Engineer: The target is a GNAT family acetyltransferase from Eubacteriales: MVEFSGLVKINFFKKEKFTGSCGGMCFKVESKDENSVLLATIWPGPYSSDHTPDEKKQYAEFAFSPEGLEEIQEWLEEQYQAQSALWKPVRIG

The starting binder is a nanobody: QVQLVETGGGLVQPGGSLRLSCTASGFDFSIYNMTWYRQAPGKQRELVAVIGAMRDRANYTDSVRGRFTISRDNTKNMVYLQMNSLKPEDTAVYYCNVNAYYSWGQGTQVTVSS

A model of the two together, with the target as the first chain:
């Protein structure tokens, strides 16, 4: 389960990004376009966004508002479940 | 390849209504958010409304909340924007787009003027 909207408020994103993961799905939430848009990015772990090929990343945009932040949480849960084959743990060794 | 075709724009008076349609193809429509954007002359493109893939959850920019309604029909691969109580400030070219896809269609012109 992905849950962050109760941990951070919309004003957090005026200056900060939020990153996290859920069972092999990594994600980042950040503001865009002068705090008019929330941009959510997901990708398969275990590496950070900067160390993950662009073609593995997926994006969604939401209004910069408390409602938009709640919709990102719903979107993250939907993508985690709908694309579960992409989130398999990487075996190292 | 992804194709997005917007229709339904036109000229209306303030207070009028329009319904925009977007036909989408080239991807699994049922698992992606769909978004309406608009761009007025000389301004940056801005997000208007987002509708989720499941349960038809919707999210709106403040300037259209209560006046516009986004909806989708997954059986027809279509997304709609019902625009009520239109104002001159809503004048723009309207575009639809898919989750994480940035290739734009031609859009549909909405003009609200007396």
């Amino acid at each position: 389960m992905v849950e962050f909207s109760g941990l951070v408020k919309i004003n957090f994103f005026k200056k900060e990004k939020f990153t996290g993961s859920c069972g092999g799905m990594c994600f980042k939430v950040e503001s865009k376009d002068e705090n008019s848009v929330l941009l959510a990015t997901i990708w398969p772990g275990p590496y950070s966004s900067d160390h993950t090929p662009d073609e593995k990343k997926q994006y969604a945009e939401f209004a910069f508002s408390p409602e938009g932040l709640e919709e990102i949480q719903e979107w993250l849960e939907e993508q985690y479940q709908a694309q579960s084959a992409l989130w398999k743990p990487v075996r190292i060794g | 390849q992804v194709q997005l075709v917007e229709t339904g724009g036109g000229l209306v008076q303030p207070g009028g209504s329009l319904r925009l349609s977007c036909t989408a193809s080239g991807f699994d429509f049922s698992i992606y958010n769909m978004t309406w954007y608009r761009q007025a002359p000389g301004k940056q493109r801005e997000l208007v409304a987002v509708i989720g893939a499941m349960r038809d959850r919707a999210n709106y920019t403040d300037s259209v909340r209560g006046r516009f309604t986004i909806s989708r029909d997954n059986t027809k691969n279509m997304v709609y924007l019902q625009m009520n109580s239109l104002k001159p400030e809503d004048t723009a070219v309207y575009y639809c787009n898919v989750n994480a896809y940035y290739s734009w269609g031609q859009g549909t012109q909405v003009t609200v003027s007396s």

Where does it sit?

Analyst: Numbering sequentially along each chain, it covers mainly the target's strand from Gln58 to Ala63 and an acidic helix bearing Glu67, Glu70, Glu71, Glu74, Trp75 and Glu78. All structures and binding effects here are computed, so they are plausible estimates rather than measurements.

Engineer: For tighter binding, is a variant with glycine in place of Ile31, aspartate in place of Asn59 and methionine in place of Tyr102 worth synthesizing?

Analyst: No, it is predicted to bind worse than the parent, the best design so far, and has no reliable pose. The original residues touch the target's Gln79, Gln83, Ala63, Glu71 and Tyr59. Aspartate may repel Glu71, but the swaps cannot be separated.

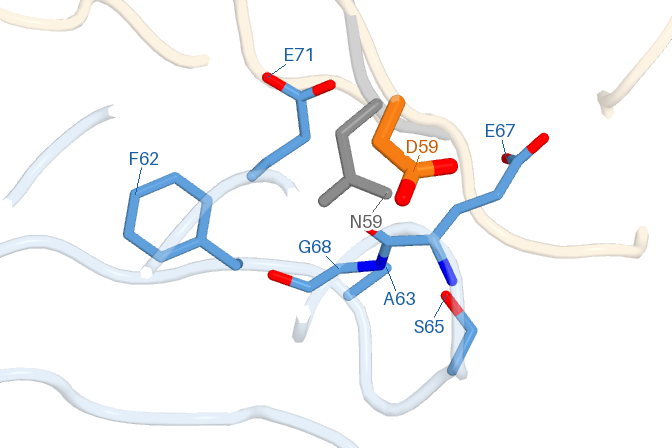
Aspartate (orange) in place of Asn59 (gray), overlaid on the parent's pose, with target residues including Ala63 and Glu71 in blue. These views use one predicted model apiece and draw its polar contacts as dashes; the text counts only contacts that most of the models share.

Engineer: Does glycine in place of Arg57 favour or disfavour binding?

Analyst: It disfavours predicted binding. Arg57 forms a salt bridge with the target's Glu71 and lies against Glu74. Glycine removes both charge and reach, which may explain why the pose becomes uncertain.

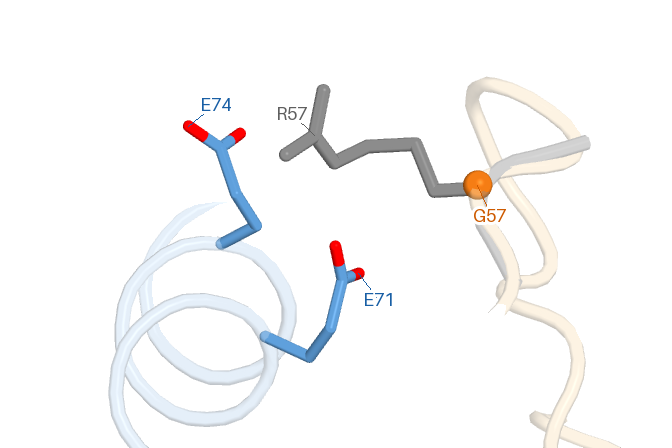
Glycine in place of Arg57, overlaid on the parent's pose, with target Glu71 and Glu74.

Engineer: Would threonine in place of Ile31, arginine in place of Ala53 and serine in place of Tyr102 compromise the hold?

Analyst: Yes, a weaker hold is expected. In the parent, Ile31 meets target Gln79 and Gln83, Ala53 grazes target Glu78, and Tyr102 rests on target Tyr59. The variant cannot be placed reliably, so the cause is unclear.

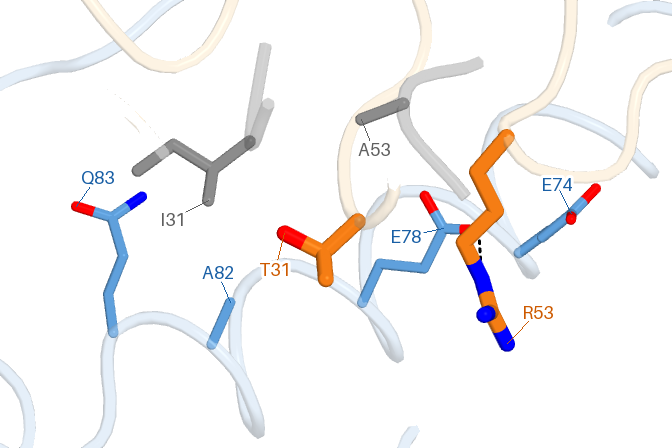
Arginine in place of Ala53 and threonine in place of Ile31, with target Glu78, Ala82 and Gln83.

Engineer: Gain, loss or no change from lysine in place of Ser30 and threonine in place of both Ala58 and Tyr102?

Analyst: A predicted loss, with no settled pose. Ser30 and Ala58 make little contact, so losing the ring against target Tyr59 is a possible cause, though not an isolated one.

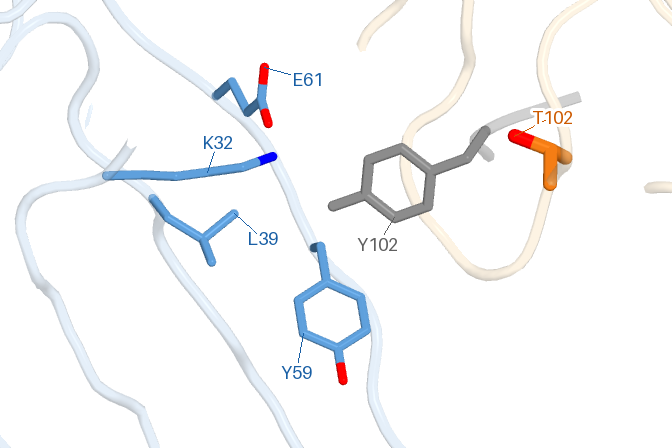
Threonine in place of Tyr102, with target Tyr59 and Glu61.

Engineer: Do proline in place of Val50, threonine in place of Gly52 and serine in place of Asn59 improve on the parent?

Analyst: Yes, an improvement is predicted, and this becomes the parent. Pro50 keeps the contact with target Glu71's neighbour across the site, Phe62, and all three new residues meet Glu71 itself, Ser59 through backbone and side-chain hydrogen bonds. The binder's Ala53 also gains a backbone hydrogen bond to target Glu78. A closer fit to the helix probably helps, but the credit belongs to the set.

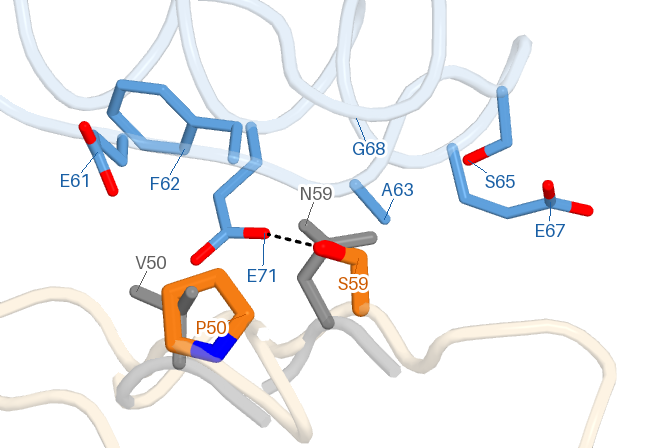
Serine in place of Asn59 and proline in place of Val50, with target Phe62, Glu67 and Glu71.

Engineer: Would leucine in place of Ala100 make the binder better?

Analyst: Probably not; modelled binding looks unchanged, so the parent stays. Leucine reaches target Tyr59 and Glu61, which alanine does not, but the binder's Tyr101 loses those same partners, apparently an even trade.

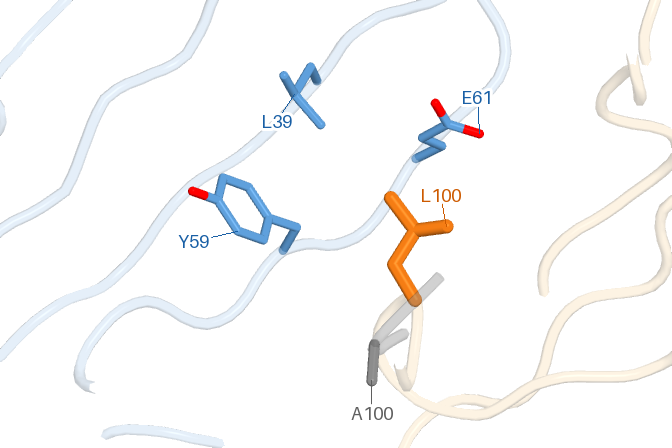
Leucine in place of Ala100, with target Tyr59 and Glu61.

Engineer: Is tyrosine in place of Asn99 worth making?

Analyst: No, predicted binding is far worse. Asn99 sits against target Ala60, where a bulky ring may not fit, and no dependable pose emerges.

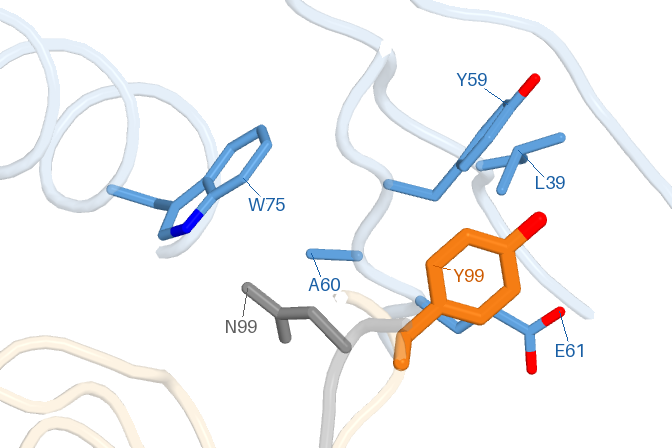
Tyrosine in place of Asn99, overlaid on the parent's pose, with target Tyr59, Ala60 and Trp75.

Engineer: How does alanine in place of Ser59 bear on binding?

Analyst: It disfavours binding in the prediction and leaves the pose in doubt. Alanine lacks the hydroxyl that hydrogen-bonds to target Glu71, which likely accounts for the loss.

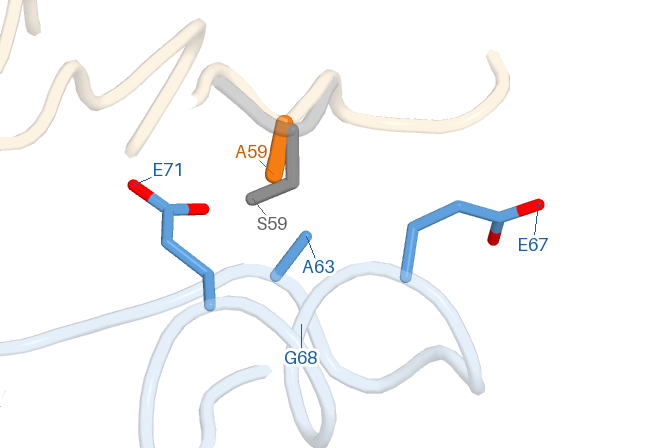
Alanine in place of Ser59, overlaid on the parent's pose, with target Glu67 and Glu71.

Engineer: Would serine in place of Arg57 compromise the hold?

Analyst: Yes, severely, by the prediction, with no convincing pose. In this parent Arg57 touches target Glu71 and forms a salt bridge with Glu74. A short, neutral serine cannot replace that pairing.

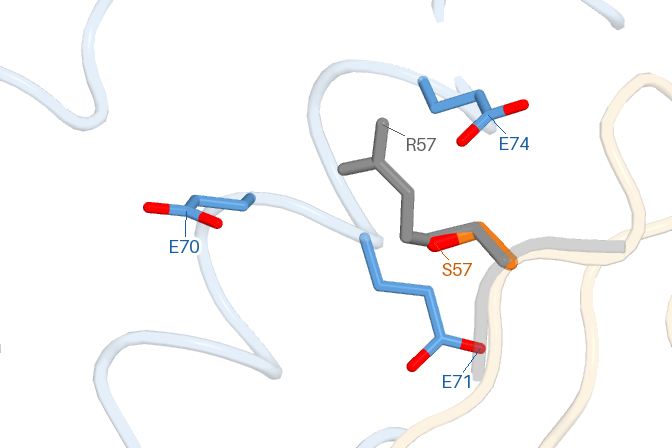
Serine in place of Arg57, overlaid on the parent's pose, with target Glu70, Glu71 and Glu74.

Engineer: Gain, loss or no change from leucine in place of Asn33?

Analyst: A large computed gain, and it is carried forward. Asparagine touches only the target's Trp75, whereas leucine nestles against Ala60, Phe62 and Trp75. The binder's Thr52 now reaches that tryptophan too. This hydrophobic patch between strand and helix probably suits a nonpolar side chain much better than an amide.

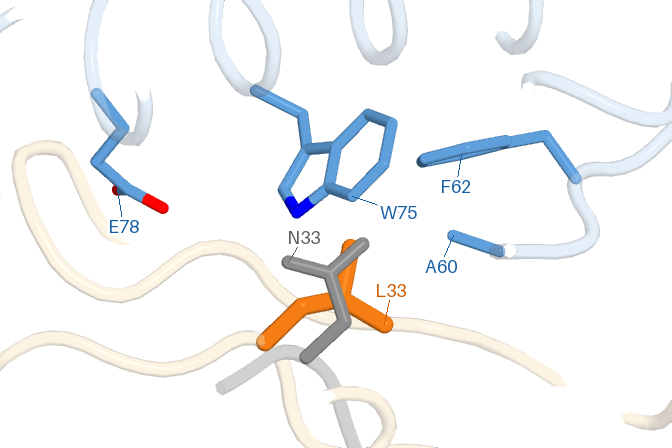
Leucine in place of Asn33, with target Ala60, Phe62 and Trp75.

Engineer: Is lysine in place of Ala53 an improvement on the parent?

Analyst: No, a predicted step backward. Lysine keeps the backbone hydrogen bond to target Glu78 and adds packing there, without a salt bridge. The contacts do not explain the loss.

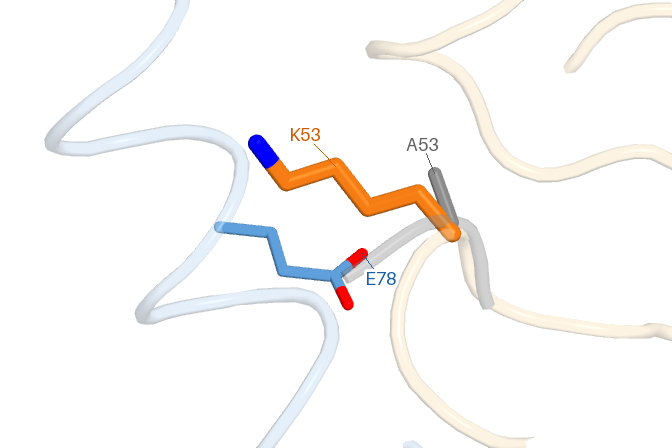
Lysine in place of Ala53, with target Glu78.

Engineer: Would valine in place of Arg57 make the binder better?

Analyst: Probably not; it looks far worse in the prediction and has no clear pose. The salt bridge to target Glu74 is no longer possible, and a short hydrophobic group seems a poor match for these carboxylates.

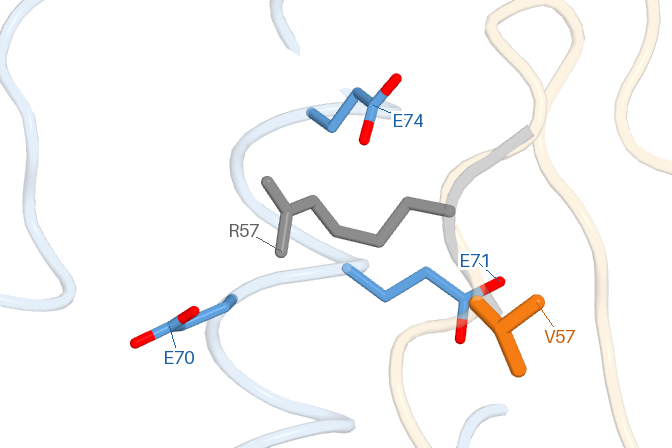
Valine in place of Arg57, overlaid on the parent's pose, with target Glu70, Glu71 and Glu74.

Engineer: Is the variant with isoleucine in place of Ala100 worth synthesizing?

Analyst: Yes, tighter binding is expected, and it becomes the parent. Alanine has no stable contact, while isoleucine leans on target Gln58, and the binder's Arg57 additionally reaches target Glu70. Leucine brings no gain here, so shape may matter, although that swap has a different parent.

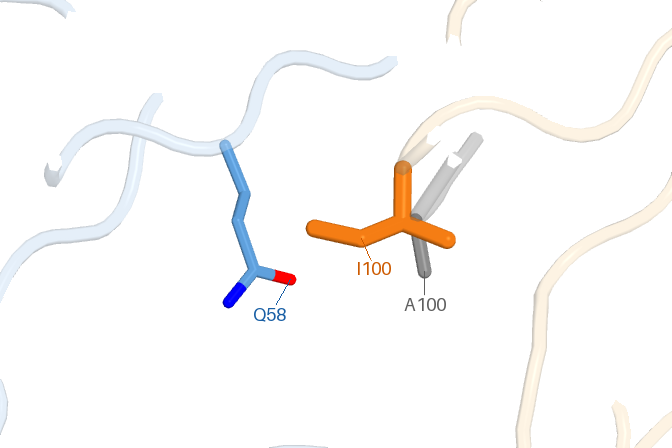
Isoleucine in place of Ala100, with target Gln58.

Engineer: Do arginine in place of Tyr32, phenylalanine in place of Leu33 and tyrosine in place of Thr52 favour or disfavour binding?

Analyst: They strongly disfavour modelled binding. Each adds target contacts: arginine with Gln58, phenylalanine with Ala60, and tyrosine with Glu78 and the Glu71 backbone. However, the binder's Ile31, Leu47 and Pro50 lose contacts with target Gln79, Val37 and Phe62, respectively. The larger rings may lever the binder out of position.

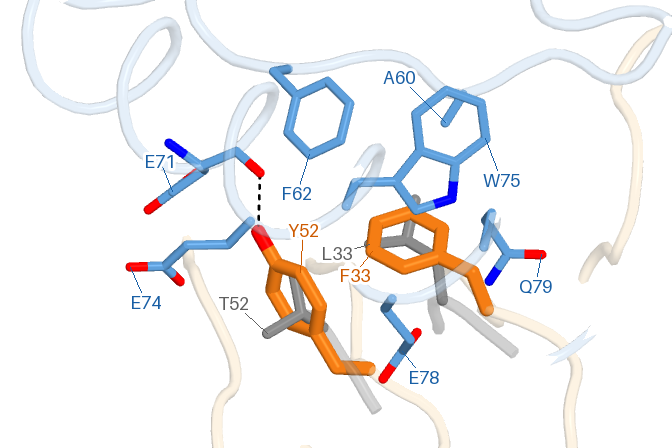
Tyrosine in place of Thr52 and phenylalanine in place of Leu33, with target Phe62, Glu71 and Trp75.

Engineer: Would glycine in place of Ser59 compromise the hold?

Analyst: Yes, a much weaker hold is predicted. Serine hydrogen-bonds to the target's Ala63 backbone and Glu71, and touches Glu67. Glycine retains only the backbone bond to Glu71, and the binder's Ile51 loses its own bond to that glutamate. New packing elsewhere apparently cannot compensate.

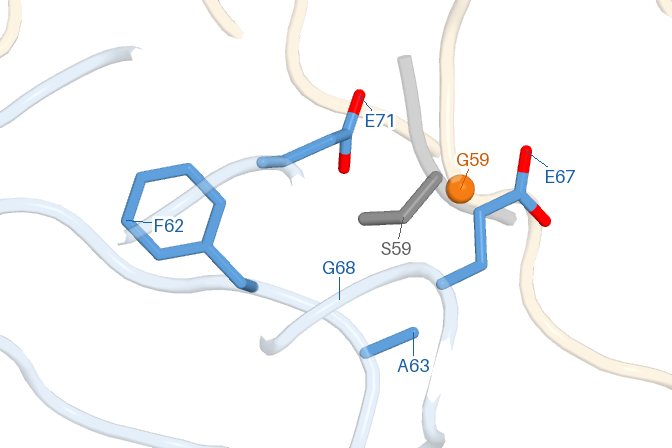
Glycine in place of Ser59, with target Ala63, Glu67 and Glu71.

Engineer: Gain, loss or no change from valine in place of Pro50, tyrosine in place of Thr52 and serine in place of Arg55?

Analyst: A large predicted loss, with no trustworthy pose. The replaced residues together cover target Phe62, Glu71, Glu74 and Trp75. Crowding or lost positive charge could contribute, but neither is isolated.

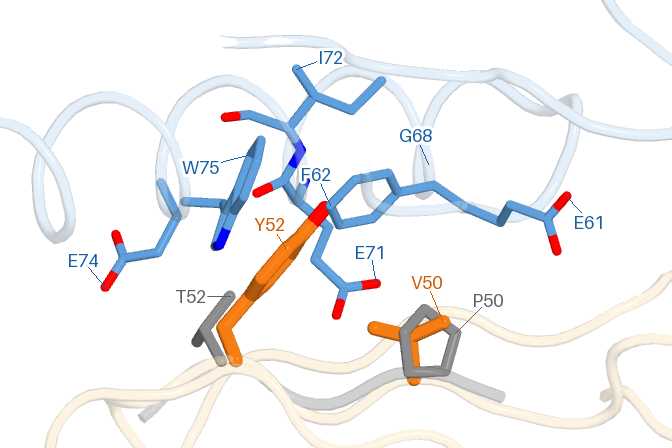
Tyrosine in place of Thr52 and valine in place of Pro50, overlaid on the parent's pose, with target Phe62, Glu71 and Trp75.

Engineer: Does alanine in place of Pro50 improve on the parent?

Analyst: No, it is a large computed step backward. Proline presses against target Phe62 and Glu71, while alanine only brushes Glu61 and Glu71. The binder's Leu47 trades target Val37 and Glu61 for Ala63, and the binder's Ser59 loses its bond to that alanine. The proline ring may both fill space and position its neighbours.

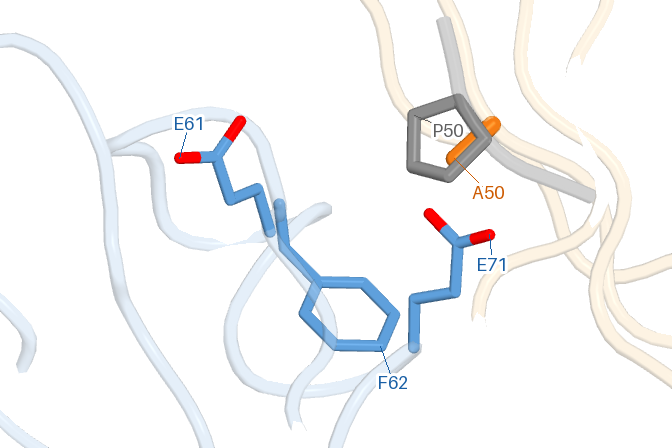
Alanine in place of Pro50, with target Glu61, Phe62 and Glu71.

Engineer: Which design is best overall?

Analyst: The one carrying Leu33, Pro50, Thr52, Ser59 and Ile100, which has a confidently modelled interface and is predicted to bind far better than the start: QVQLVETGGGLVQPGGSLRLSCTASGFDFSIYLMTWYRQAPGKQRELVAPITAMRDRASYTDSVRGRFTISRDNTKNMVYLQMNSLKPEDTAVYYCNVNIYYSWGQGTQVTVSS

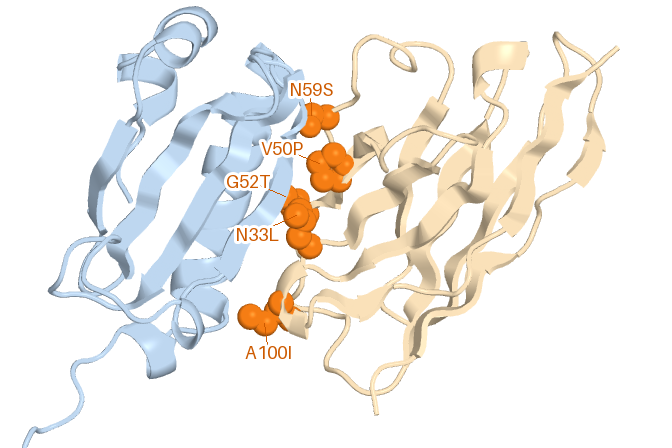
The final complex, with the target pale blue, the binder pale orange and side chains that differ from the start as orange spheres.

Engineer: What does this target want from a binder?

Analyst: The predictions favour leucine at binder position 33 against target Phe62 and Trp75, proline at 50 against target Phe62 and Glu71, and isoleucine at 100 beside target Gln58. Along the acidic helix, they favour serine's hydroxyl at 59 and arginine's long, positive side chain at 57. Threonine at 52 also fits, though its own contribution is not isolated.

They argue against trimming binder positions 50, 57 or 59, and against tyrosine at 99 or lysine at 53. Tyrosine at 52 and replacing Tyr102 look unfavourable too, but only in combined swaps. Added contacts seem to help mainly when the existing ones survive.